# Mutating a nanobody against the FtsQ POTRA domain

The target was the POTRA domain of cell division protein FtsQ from *Ketogulonicigenium vulgare*.

Target sequence: FMVGSFAITGASPDLALAIEGLVDIPFPISTFNLDLQDLRTNIAALSPVRNVNVQAGGGVLQIVIEER

Starting nanobody, numbered sequentially along the chain: EVQLVESGGGLVQPGGSLRLSCAASGFTISDSTMSWVRQAPGKGLEWIGRIKTDGDTKYNPSLKSLVTISRDNSKNTLYLQMNSLRAEDTATYYCAKRSLSADYETGIYIYNFYWGQGTTVTVSS

The two are predicted to dock like this:
Amino acid sequence: FMVGSFAITGASPDLALAIEGLVDIPFPISTFNLDLQDLRTNIAALSPVRNVNVQAGGGVLQIVIEER
Amino acid sequence: EVQLVESGGGLVQPGGSLRLSCAASGFTISDSTMSWVRQAPGKGLEWIGRIKTDGDTKYNPSLKSLVTISRDNSKNTLYLQMNSLRAEDTATYYCAKRSLSADYETGIYIYNFYWGQGTTVTVSS
Repeated sequence: FMVGSFAITGASPDLALAIEGLVDIPFPISTFNLDLQDLRTNIAALSPVRNVNVQAGGGVLQIVIEER
Repeated sequence: EVQLVESGGGLVQPGGSLRLSCAASGFTISDSTMSWVRQAPGKGLEWIGRIKTDGDTKYNPSLKSLVTISRDNSKNTLYLQMNSLRAEDTATYYCAKRSLSADYETGIYIYNFYWGQGTTVTVSS
């Protein structure tokens, strides 16, 4: 199944912009070829980020942020 | 209104070169990550590469010796240079713009891609 977009929730506008800059995935991409570990790690390293969850569902890469 | 219009496709002999253009309107091309993607007949979409707002490029490793992405900001135009073309490079070529749809009340930021109509390249002897 293919992922063609991503969504960021739980982030302020400035944090969402920073996270968008870290999403460097060659969309569209098969879920079988999708490796999210580096993305999770890079997002978690941003100082405003308390928690990050990244999952693919419904053709969308879901990036859910808990901000400090 | 955002528009992307690809051009420069056509028939080319194996070993030849071709430069495709993507004319953009409704936005400034240097303010968005821009990509090239292709679809060969009967095949899925294949990512070719992208150029970021700062000019940094990244390519599909299987194609990177054959392709170069550039842009001319004064013409608001994205380019794909292709060299050493083979029959397997026959495809419809699309440019794409990363696009944000934001709902500030719900805090949901959705990043999609806006696609051009494509230009067809046929590599045949």

All structures and binding outcomes here were computed, and none was measured.

## Round 1: I108T

The starting design served as the first template. Its Ile108, in CDR3, lay against target Thr9. With I108T, predicted affinity was essentially unchanged, and the template stayed. Threonine kept the contact, suggesting that it did not require a fully hydrophobic side chain.

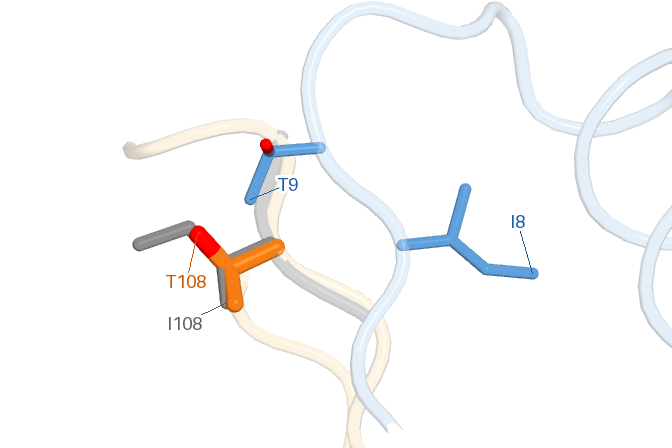
I108T beside target Ile8 and Thr9, with the old side chain gray, the new one orange and target residues blue. The close-ups each come from a single predicted structure, whose polar contacts are dashed; some don't hold up in repeat predictions, and the text doesn't count them.

## Round 2: G107E and Y109A

In CDR3, Gly107 grazed target Ile8, Thr9 and Gly10, while Tyr109 paired its backbone with target Ile8 and packed against Ile8, Pro13 and Ala16. The double mutant ranked far worse. No reliable pose emerged, so either the lost ring or the added charge and bulk could have been responsible.

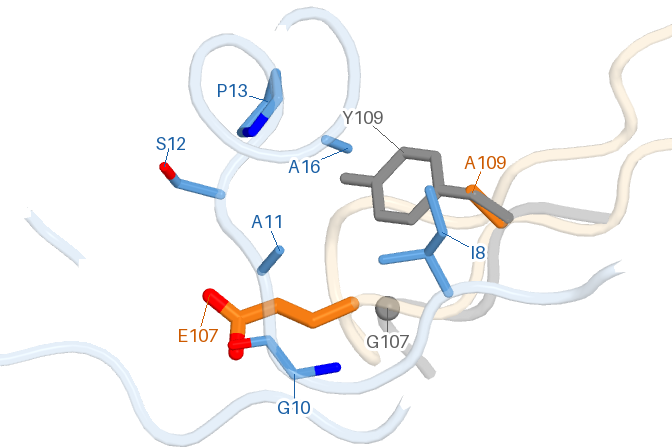
Y109A and G107E near target Ile8, Gly10, Pro13 and Ala16.

## Round 3: I108T and F113Y

I108T, beside target Thr9, was combined with a mutation of CDR3 Phe113, which rested on target Phe27. Predicted affinity rose, and both mutations entered the template. Both contacts persisted, and binder Lys58 gained packing against target Asp24. Since I108T alone had been neutral, F113Y probably supplied the gain, keeping the aromatic contact while adding a hydroxyl.

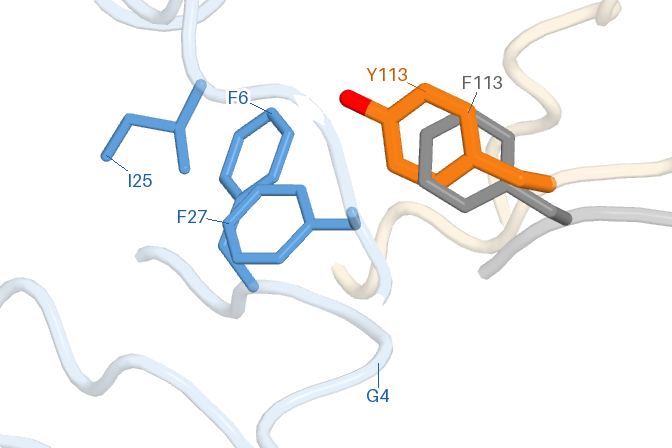
F113Y near target Phe6, Ile25 and Phe27.

## Round 4: K58Y and Y109F

CDR2 Lys58 formed a salt bridge with target Asp24, and binder Tyr109 touched target Ile8, Pro13 and Ala16. Replacing both was computed to be strongly unfavorable. Tyr58 found no stable contact, and Phe109 kept its backbone bond to Ile8 but stopped packing there. The lost charge pair was a plausible cause, though neither mutation was isolated.

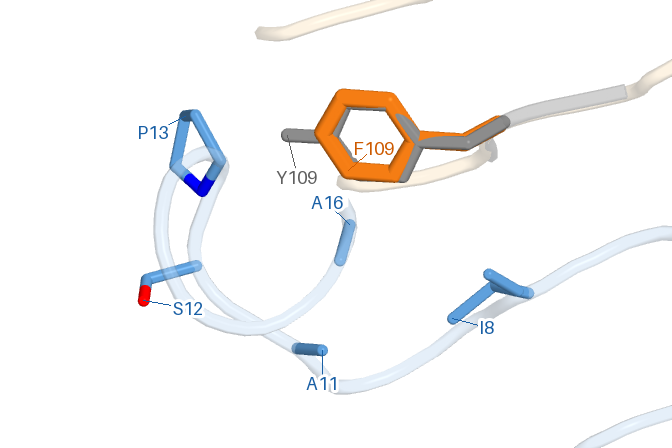
Y109F near target Ile8, Pro13 and Ala16.

## Round 5: R98M

CDR3 Arg98 packed against target Phe6 and Glu20, formed a salt bridge with Glu20, and hydrogen-bonded to the backbones of Glu20 and Val23. R98M ranked about the same and was not kept. Methionine retained only the Glu20 packing. New hydrogen bonds may have compensated, from binder Tyr109 to the target Ala11 backbone and from binder Tyr111 to Glu20.

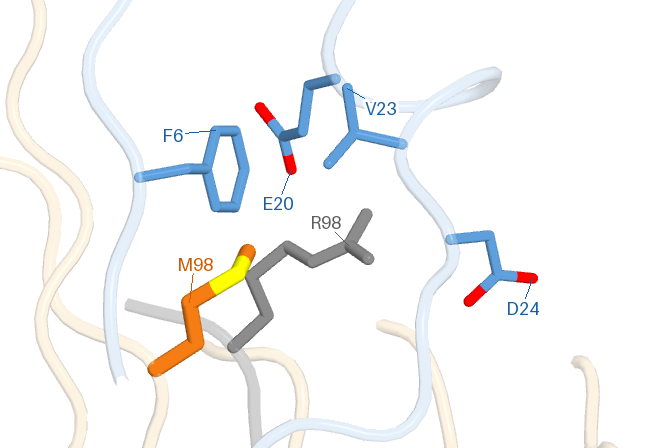
R98M near target Phe6, Glu20, Val23 and Asp24.

## Round 6: N112T

CDR3 Asn112 only brushed target Ser5. N112T was predicted to diminish binding. Threonine packed against Ser5, but binder Tyr109 lost contact with target Pro13. A side chain branching so near the backbone may have shifted the loop.

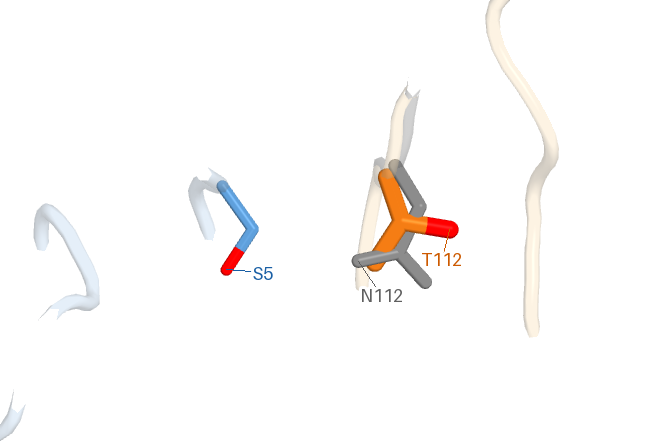
N112T beside target Ser5.

## Round 7: N112T and Y113F

N112T, next to target Ser5, was paired with a reversion of binder Tyr113, which lay on target Phe27. The variant was expected to be a weaker binder. Thr112 packed against Ser5, and Phe113 still met Phe27. Because N112T was unfavorable alone, the hydroxyl's contribution remained unclear.

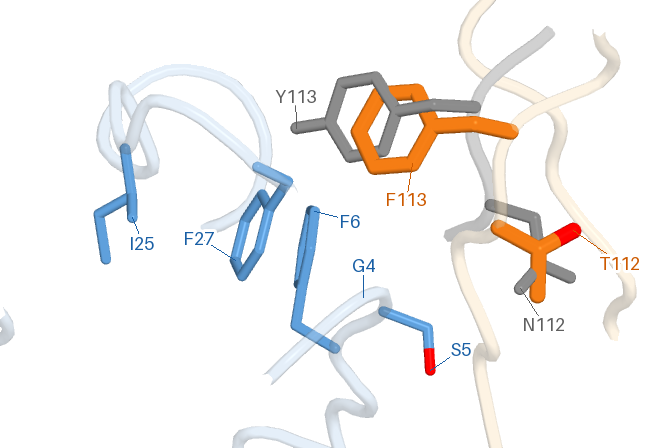
Y113F and N112T near target Ser5, Phe6 and Phe27.

## Round 8: K58L and Y113R

Binder Lys58 paired with target Asp24, and binder Tyr113 leaned on target Phe27. With both replaced, predicted affinity fell sharply. The nanobody could not be placed with confidence, plausibly because it had given up a salt bridge and an aromatic contact at once.

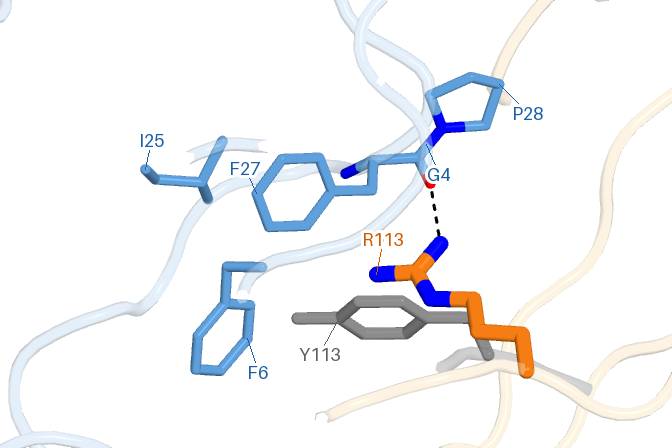
Y113R near target Phe6, Phe27 and Pro28.

## Round 9: K58R and I110L

Binder Lys58 held its salt bridge to target Asp24, while CDR3 Ile110 scarcely reached target Phe6 and Ala7. The two mutations were predicted to boost binding greatly, and both joined the template. Arg58 kept the bridge and added a hydrogen bond to the Asp24 backbone, while Leu110 packed against Ala7. Arginine offers more hydrogen-bond donors than lysine, and leucine branches farther out than isoleucine, so either could have helped.

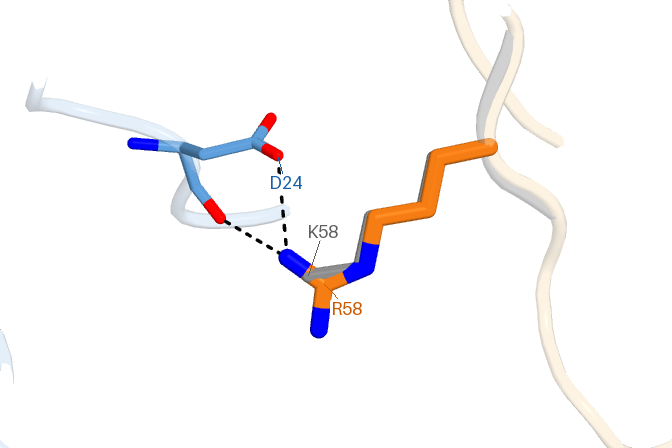
K58R beside target Asp24, with the old binder laid onto the new pose.

## Round 10: R50K and R58Y

CDR2 residues Arg50 and Arg58 each formed a salt bridge with target Asp24. Mutating them together was computed to be highly unfavorable. There was no trustworthy pose to inspect, but one lysine was probably a poor substitute for two arginines around this acidic residue.

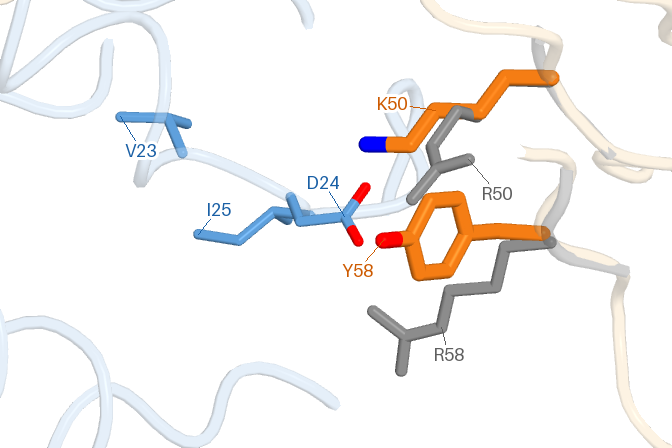
R50K and R58Y near target Val23, Asp24 and Ile25, with the variant laid onto the template's pose.

## Round 11: R58T and R98K

Binder Arg58 engaged target Asp24, and binder Arg98 contacted target Phe6, Glu20 and Val23. This variant ranked worse. Thr58 made no lasting contact, while Lys98 kept the Glu20 salt bridge but lost the hydrogen bonds to the target backbone. A new backbone bond between binder Gly107 and target Gly10 apparently did not offset these losses.

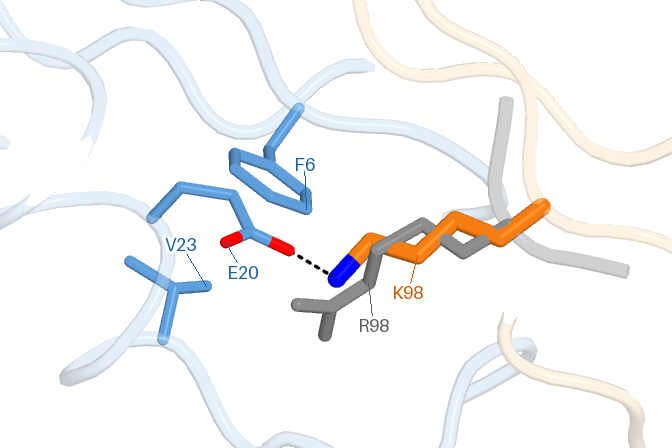
R98K near target Phe6, Glu20 and Val23.

## Round 12: T108I and L110I

Binder Thr108, against target Thr9, and binder Leu110, against target Ala7, both reverted to isoleucine. Predicted affinity fell. Ile108 still packed against Thr9, whereas Ile110 only skimmed Phe6 and Ala7. Given the neutral swap in round 1, the loss of leucine's packing was the likelier cause.

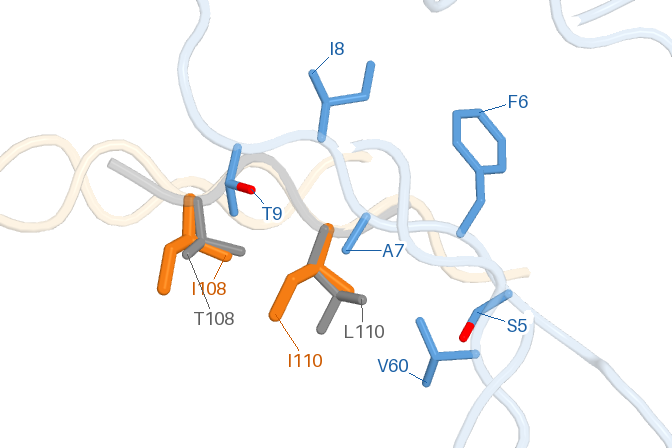
L110I and T108I near target Phe6, Ala7 and Thr9.

## Round 13: N112S

Binder Asn112 sat at the edge of contact with target Ser5. N112S ranked better and was carried into the template. Serine touched Ser5 just as lightly, so the contacts did not explain the gain. A small, unbranched residue may suit the loop here.

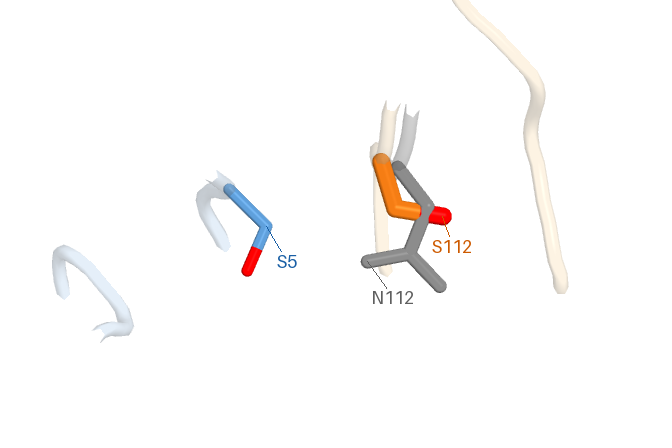
N112S beside target Ser5.

## Round 14: Y111M and S112H

CDR3 Tyr111 paired its backbone with target Phe6 and packed against Phe6, Ile8 and Glu20, while binder Ser112 grazed target Ser5. The double mutant was expected to be a much weaker binder. Met111 kept the backbone bond but traded Ile8 and Glu20 for target Ser5 and Phe27, and His112 made little contact. Binder Thr108 and Trp115 also lost their packing. Removing the central ring may have unsettled the interface, although histidine's bulk could have contributed.

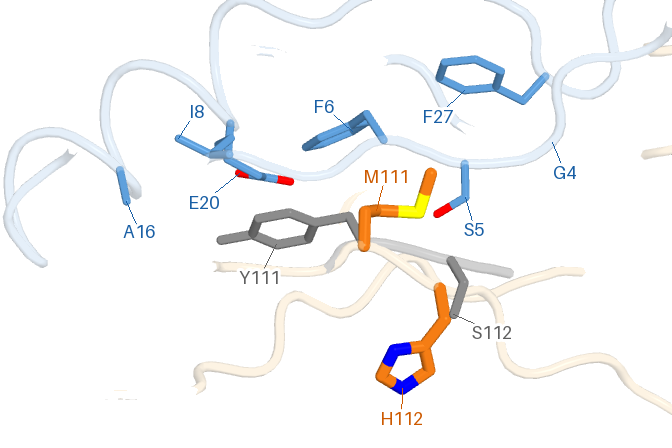
Y111M and S112H near target Ser5, Phe6, Ile8, Glu20 and Phe27.

## Round 15: R98M

R98M was tried on the current template, where Arg98 still contacted target Phe6, Glu20 and Val23. Predicted affinity fell steeply. Methionine again kept only the Glu20 packing, but the extra hydrogen bonds of round 5 did not appear, and binder Leu110 lost target Ala7. The template had since acquired K58R, I110L and N112S, suggesting that this mutation's cost depended on its background.

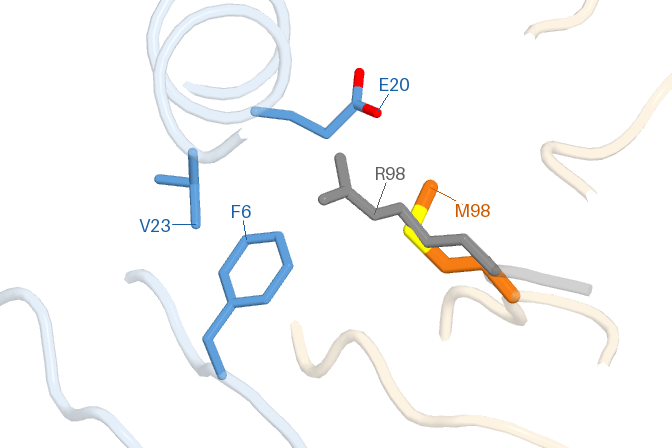
R98M near target Phe6, Glu20 and Val23.

## Round 16: R58Q and L110I

Binder Arg58 was salt-bridged to target Asp24, and binder Leu110 rested on target Ala7. Changing both was predicted to diminish binding severely. Neither Gln58 nor Ile110 made more than glancing contact, and binder Arg98 lost its hydrogen bond to the target Glu20 backbone. Lost charge and looser packing probably both mattered.

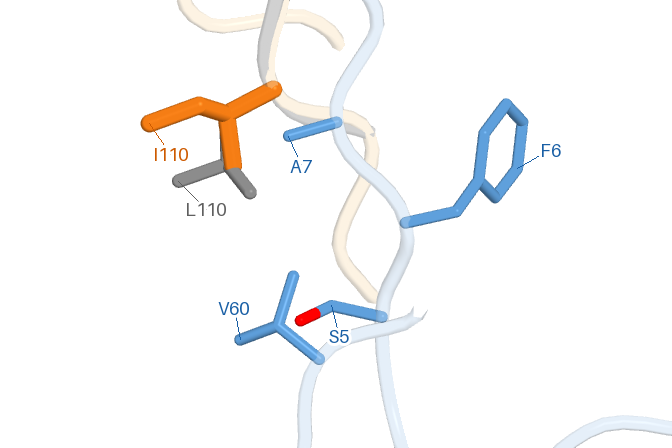
L110I near target Ser5, Phe6, Ala7 and Val60.

## The final design and what the predictions favor

The best design came from round 13. It carried K58R, I108T, I110L, N112S and F113Y, ranked far better than the start, and had a confidently predicted interface.

Final sequence: EVQLVESGGGLVQPGGSLRLSCAASGFTISDSTMSWVRQAPGKGLEWIGRIKTDGDTRYNPSLKSLVTISRDNSKNTLYLQMNSLRAEDTATYYCAKRSLSADYETGTYLYSYYWGQGTTVTVSS

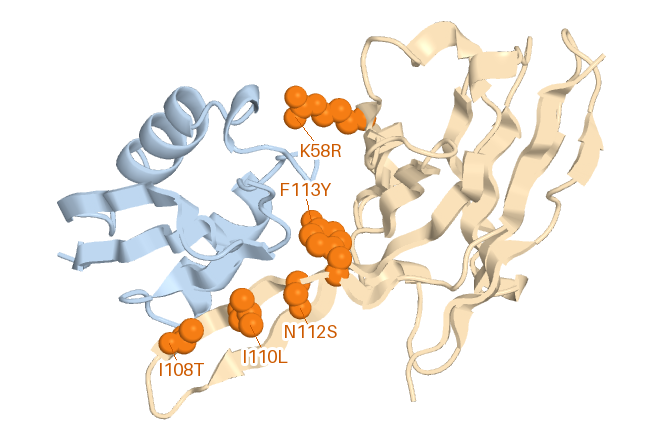
The final complex, with the target pale blue, the binder pale orange and the mutated side chains as orange spheres.

The predictions favored positive charge facing the target's acidic residues: binder Arg50 and Arg58 at Asp24, and binder Arg98 at Glu20. They also favored a CDR3 whose backbone paired with target Phe6 and Ile8, with tyrosines at binder positions 109 and 111 and a leucine between them reaching target Ala7. Serine did best at binder position 112, while 108 accepted threonine or isoleucine. Binder Tyr113 met target Phe27, and the hydrophobic framework residues Val37, Leu45, Trp47 and Trp115, which were never varied, covered target Pro26 and Pro28.

The predictions argued against threonine at binder position 112 and, in the final background, methionine at 98. Every variant with an uncharged residue at 58, or without a ring at 109, 111 or 113, also ranked worse. Those changes look best avoided, although each was tested only alongside another mutation.